Designing a nanobody against YutE

The target is YutE, a bacterial HEPN domain protein. The site considered here lies toward the C-terminal end of the sequence and is mostly helical, with a little loop.

Target sequence: MIDKTLVRNKLKKLEQYVEELKNIRELSFEEFQKNIVIKRFIERNLELAIQQMIDVCKHIVSRLNLREPNSYADCFEILGEKRIVSEENLEKYKNMAKFRNLLIHIYDTVSDKIVFEIFKDNLSDFDSFIEEIKKAFNL

Starting nanobody (VHH) sequence: EVQLVESGGGLVQPGGSLTLSCAASGFSISDYLMAWYRQAPGKKRELVAFIMGGSIINYMDSVKGRFTISRDNAKNSVYLQMNSLRAEDTAVYYCAAISYDTGRESWGQGTLVTVSS

In silico complex, binder last:
């Protein structure tokens, strides 16, 4: 059985990190690149949000005694196999795990462009994850 | 063995179009960030475009709206469609694969694009 209190708390933290990002006003890529404070804030909040997703996934896989994931992205694949998350959104969640790994290894223009793209256009993927997990476990 | 082989370069008139291809072997492109870089004579290598997963795509400003990056997982290949070519696009174009897990870069040998009247 999953620990509903643990999962609920992690989803609340995830929601908080995403809301803080949504409160940032219109930002151009040039402004993002030049303002180290806002860049670090966006990077850190995205990393923390994705970490909550990963932690929730690992908890579910462990507590339901599902197959062992080969990677963070594979953890979300397992949730798709069990229909805990939708096929429509599965690739989006796997991309978040891949993005997190790139942040650890790549510190150049490529990572800046990826961070900015996710901040501008992909924050709703976090909302979808929260909703699907809450529905799957009556949270 | 990880290998990337670019093709499709050549001589083209200003305003013309060209499609570059990058065939990958020894790995699945789905596990990598795939990118196109270019290097003009006497200049530093610069990022042109990248594709991550199915939907995260980015372009340098000077090519946005003219170039399109795409991938075909079944053919394990990445493409760069270049339209409305300008003399400033003249460069050797390189395909690169960047591992999500290690950050290790793999590079092709490059394909020359010359835009000249």

Nothing here is measured in a lab: all structures and outcomes are computed. Residues are numbered sequentially along each chain, not by an antibody scheme. Each design makes two changes to the template, meaning the best binder so far, so its outcome belongs to the pair. The first template is the starting nanobody, which has no reliable placement on YutE.

1. What happens with F50Y in the binder's CDR2 and Y100L in CDR3? Prediction: affinity decreases. One change adds a hydroxyl to a ring, and the other trades a ring for a branched aliphatic group. Neither version is placed with confidence, so contacts cannot explain the result.

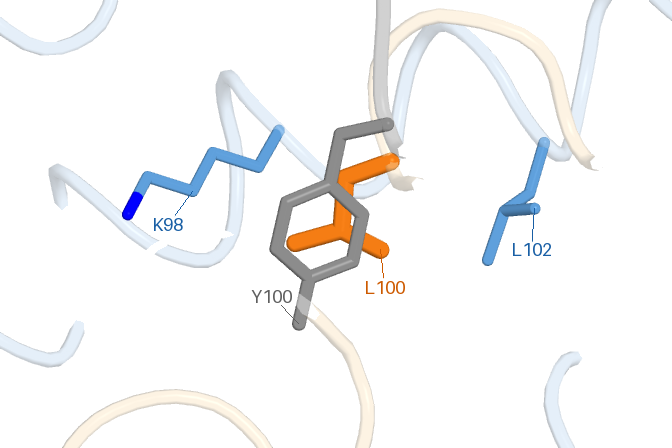
Y100L is shown with target Lys98 and Leu102, with the old side chain gray, the new one orange and target residues blue. Dashes in these pictures mark polar contacts in a single prediction; the description keeps to bonds found in a majority of the models.

2. How does F50L fare alongside N58D, both in CDR2? Prediction: the calculation disfavors the pair. The binder loses an aromatic ring and gains a negative charge, but its position on the target remains too uncertain to say which matters.

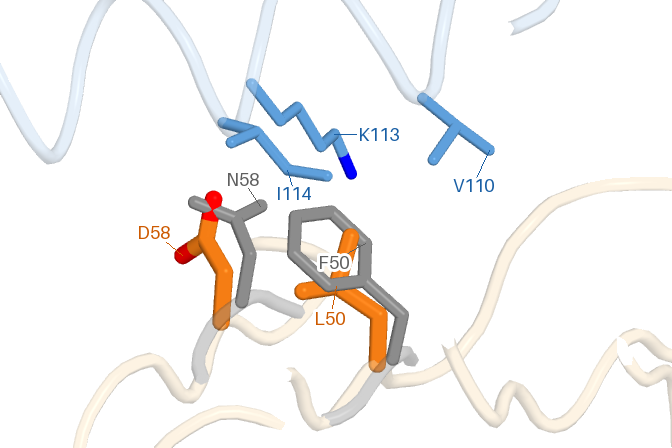
F50L and N58D are shown with target Val110, Lys113 and Ile114.

3. What about N58W in CDR2 with D101H in CDR3? Prediction: computed affinity falls. A small amide and an acid both give way to bulkier rings. There is still no dependable interface to interpret, and the template stays.

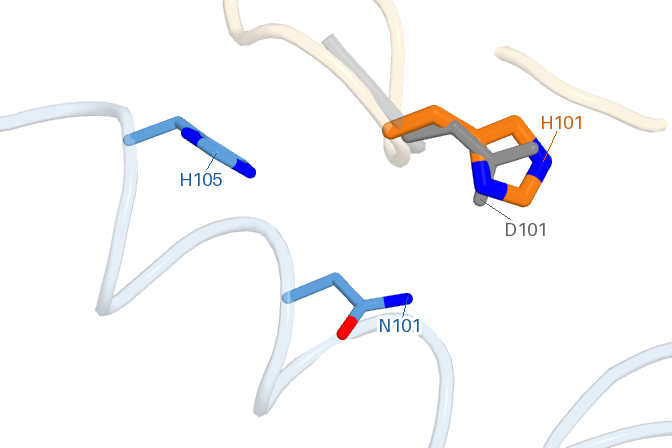
D101H is shown with target Asn101 and His105.

4. What do M52T in CDR2 and G103S in CDR3 do? Prediction: this design is disfavored. Threonine shortens a hydrophobic side chain, and serine limits the backbone freedom that glycine allows. With no settled pose, neither can be tied to a contact.

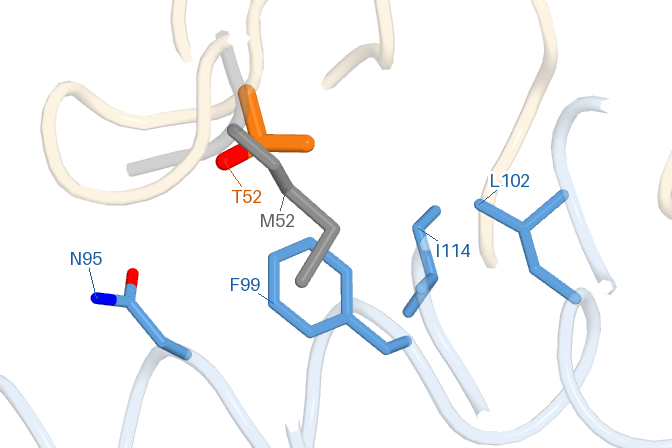
M52T is shown with target Asn95, Phe99, Leu102 and Ile114.

5. How does the binder respond to L33K in CDR1 and I57F in CDR2? Prediction: modelled affinity decreases. Two aliphatic residues become a charged one and an aromatic one, again without a trustworthy complex to explain the effect. The starting sequence remains the template.

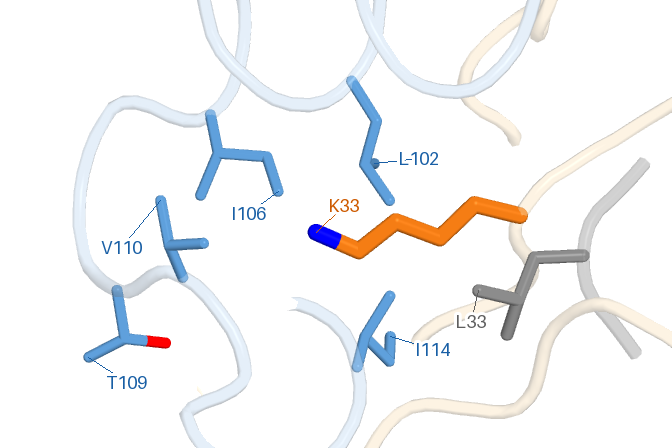
L33K is shown with target Leu102, Ile106, Thr109, Val110 and Ile114.

6. What follows from M52F and I56M, both in CDR2? Prediction: affinity increases, and this design becomes the template. The nanobody now takes a defined position. Its Phe52 lies against target Lys98, Phe99, Leu102 and Ile114, while its Met56 rests on target Ile114 and Glu117. A broad, rigid ring plausibly suits this largely hydrophobic patch better than a flexible methionine, though either change could contribute.

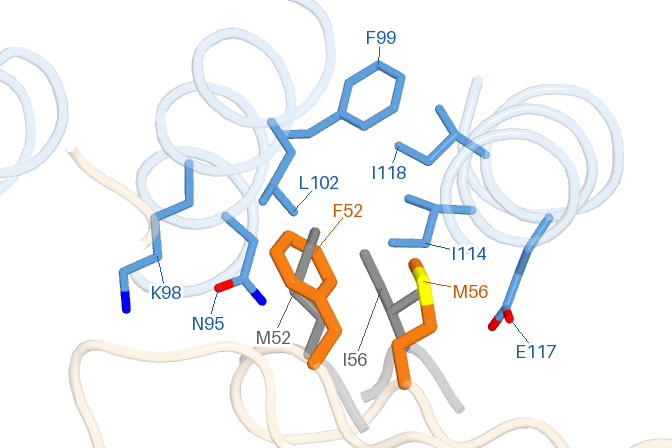
M52F and I56M are shown with target residues including Lys98, Phe99, Leu102, Ile114 and Glu117.

7. What about G54E with N58S, also in CDR2? Prediction: the calculation favors them, and both carry forward. Binder Gly54 only grazes target Asn95, whereas Glu54 lies against target Glu91, bringing two negative charges close. Binder Asn58 contacts and hydrogen-bonds to target Lys113, which the shorter Ser58 hardly reaches. A possible repulsion and a lost hydrogen bond do not explain the gain.

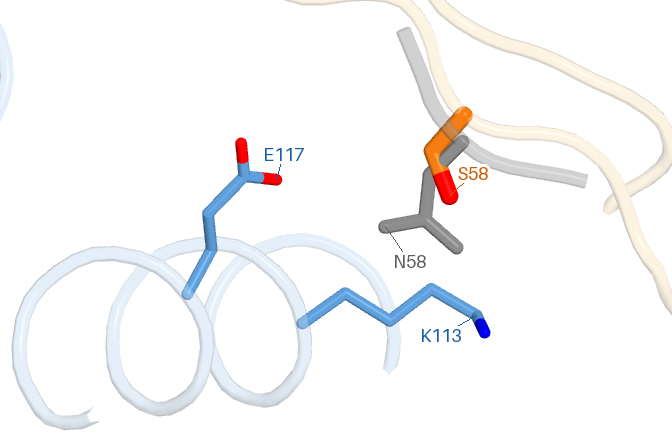
N58S is shown with target Lys113 and Glu117.

8. How do M56L in CDR2 and G103A in CDR3 compare with the template? Prediction: expected affinity decreases. Binder Leu56 keeps methionine's contact with target Glu117 but loses Ile114. Binder Ala103 presses against target His105 and Ile106, which glycine only brushes, while neighboring binder Thr102 loses a backbone hydrogen bond to His105. The added methyl may shift the loop, so closer contact need not mean a better fit.

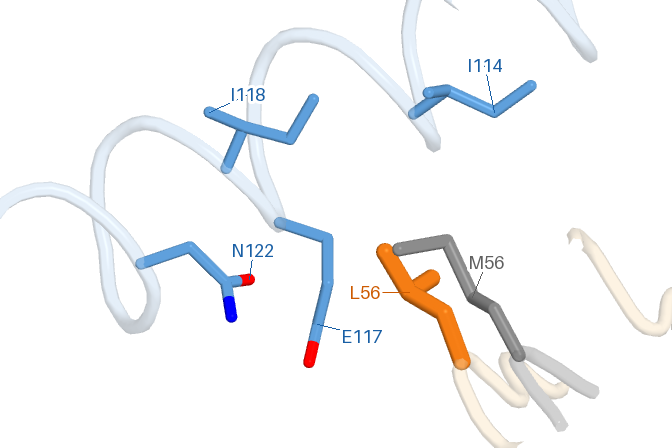
M56L is shown with target Ile114, Glu117, Ile118 and Asn122.

9. What if the same positions receive M56V and G103M? Prediction: the pair is strongly disfavored. The nanobody loses its reliable placement, leaving no new contacts to read. Valine may be too short to stand in for binder Met56 against target Ile114 and Glu117, and methionine may crowd the space beside target His105 and Ile106. The template keeps Met56 and Gly103.

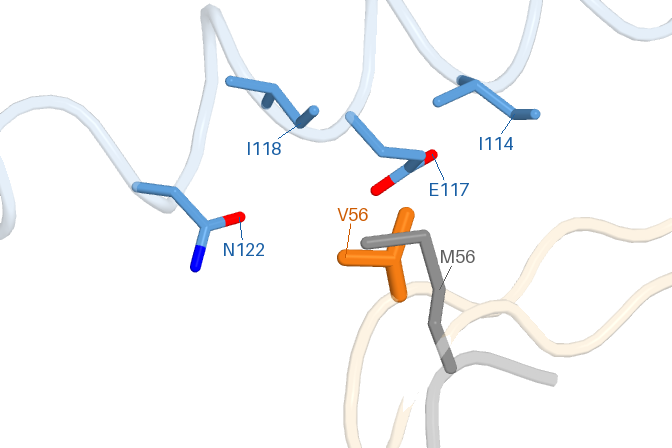
M56V is shown with target Ile114, Glu117, Ile118 and Asn122.

10. What comes of L33F in CDR1 and Y100Q in CDR3? Prediction: computed affinity drops sharply, and the pose becomes uncertain. In the template, binder Leu33 touches target Val110. Binder Tyr100 lies against target Lys98 and Leu102 and makes a backbone hydrogen bond to Asn101. Phenylalanine may fit poorly in leucine's place, and glutamine may offer too little nonpolar surface to replace tyrosine.

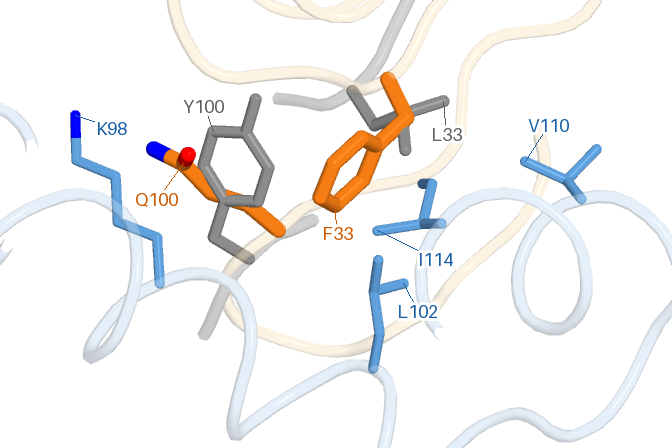
Y100Q and L33F are shown with target Lys98, Leu102, Val110 and Ile114.

11. What do Y32N in CDR1 and E105R in CDR3 do? Prediction: modelled affinity increases, and both join the template. Binder position 32 has no consistent target contact before or after. Binder Glu105 sits near target Asp108, acid beside acid, whereas Arg105 forms a salt bridge with it. Turning repulsion into attraction is the likely explanation, although that change is not tested alone.

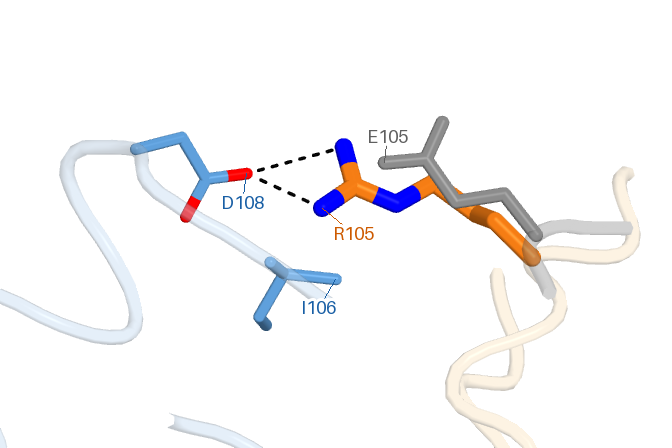
E105R is shown with target Ile106 and Asp108.

12. How does Y100L fare with R105N, both in CDR3? Prediction: the calculation strongly disfavors this design, and no convincing pose remains. Neutral asparagine cannot keep the salt bridge to target Asp108, and leucine lacks the flat ring that tyrosine offers target Lys98 and Leu102. CDR3 may therefore be losing two anchors at once.

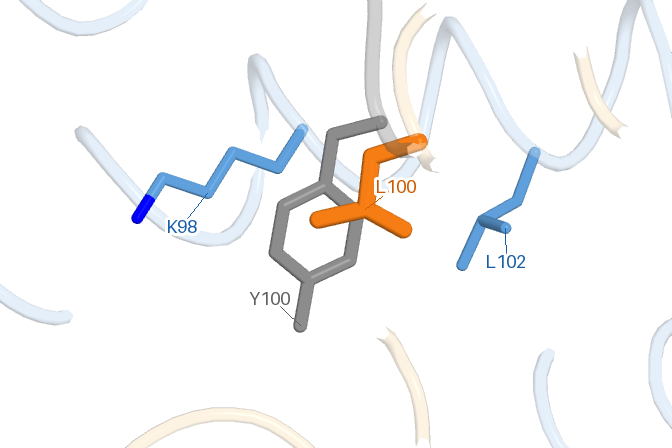
Y100L is shown with target Lys98 and Leu102.

13. What happens with Y100A and D101S in CDR3? Prediction: affinity decreases greatly, so the template stands. Binder Ala100 retains contact with target Lys98 and the backbone hydrogen bond to Asn101, but misses Leu102. Binder Ser101, like the aspartate, only skims target Asn101 and His105, and a faint contact with Ser71 disappears. Elsewhere, binder Phe52 loses target Asn95 and Ile114, and binder Glu54's charge moves away from target Glu91. Binder Leu33 and Ser58 pick up target Ile114 and Lys113, respectively. These shifts suggest that the tyrosine helps seat the whole nanobody.

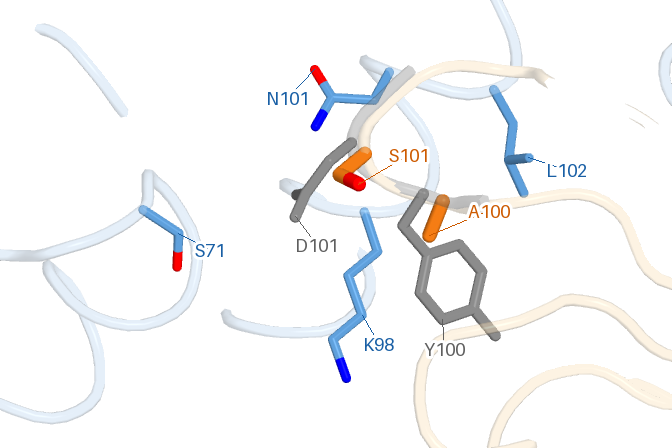
Y100A and D101S are shown with target Ser71, Lys98, Asn101 and Leu102.

14. What about F52W and S55N in CDR2? Prediction: the pair is favored and gives a new template. Binder Trp52 keeps phenylalanine's contacts with target Asn95, Lys98, Phe99, Leu102 and Ile114, and also reaches Ile118. Neither residue at binder position 55 makes a lasting contact. Binder Glu54 gains a backbone hydrogen bond to target Asn95 and a salt bridge with Lys98, and binder Ser58 hydrogen-bonds to target Glu117. In exchange, binder Met56 leaves target Ile114 and Glu117, and binder Tyr100 loses its backbone bond to target Asn101. Fuller coverage of the patch and the new polar contacts seem to outweigh those losses.

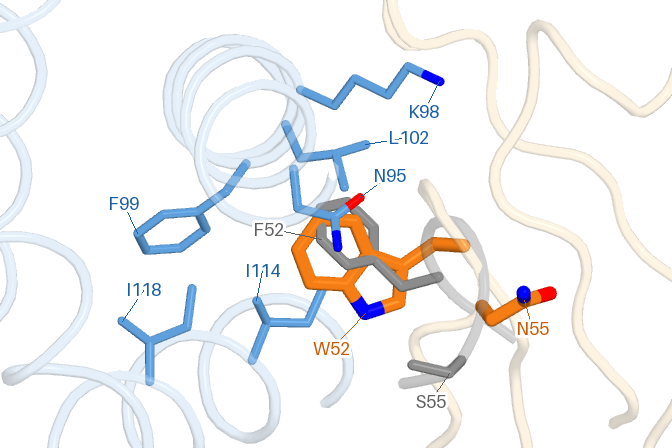
F52W and S55N are shown with target Asn95, Lys98, Phe99, Leu102, Ile114 and Ile118.

15. What follows from W52T in CDR2 and D101H in CDR3? Prediction: expected affinity falls steeply, and neither change is kept. Binder Thr52 gives up tryptophan's broad contact and just grazes target Asn95. Binder His101 brushes target Asn101 and His105, without Asp101's backbone hydrogen bond to the latter. Binder Glu54 loses its packing against target Glu91 and its bond to Asn95, and binder Met60 leaves target Thr109, although binder Tyr100 regains its bond to target Asn101. Uncovering the hydrophobic patch is a plausible main cause.

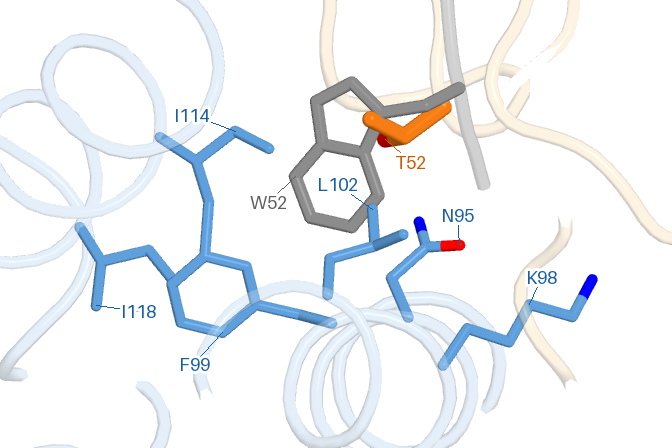
W52T is shown with target Asn95, Lys98, Phe99, Leu102, Ile114 and Ile118.

Design 14 is the best overall, carrying Y32N, M52W, G54E, S55N, I56M, N58S and E105R. The calculation favors it far above the start, and its modelled interface is moderately confident.

Final sequence: EVQLVESGGGLVQPGGSLTLSCAASGFSISDNLMAWYRQAPGKKRELVAFIWGENMISYMDSVKGRFTISRDNAKNSVYLQMNSLRAEDTAVYYCAAISYDTGRRSWGQGTLVTVSS

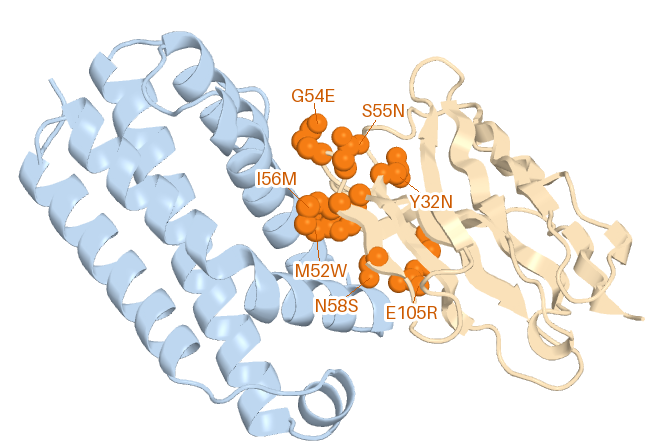
The final complex is shown with the target pale blue, the binder pale orange and side chains that differ from the start as orange spheres.

What does YutE want from a binder? The predictions favor a large aromatic at binder position 52, covering the patch around target Phe99, Leu102, Ile114 and Ile118, and a tyrosine at binder position 100 against target Lys98 and Leu102. Hydrophobic binder residues extend this core: Leu33, Phe50 and framework Leu47 meet target Val110, framework Met60 meets target Thr109, and Ile98 meets target Ile106.

Around the core, the favored binder pairs a positive Arg105 with target Asp108, a negative Glu54 with target Lys98 despite nearby Glu91, and a small polar Ser58 with target Glu117. It keeps Asp101, with its backbone bond to target His105, and a compact Gly103.

Because the changes come in pairs, the warnings are inferences. The predictions disfavor a small residue at binder position 52, a nonaromatic one at 100, any side chain tried at 103, and loss of the positive charge at 105. They also give no support to the replacements tried for binder Leu33, Phe50, Met56 or Asp101.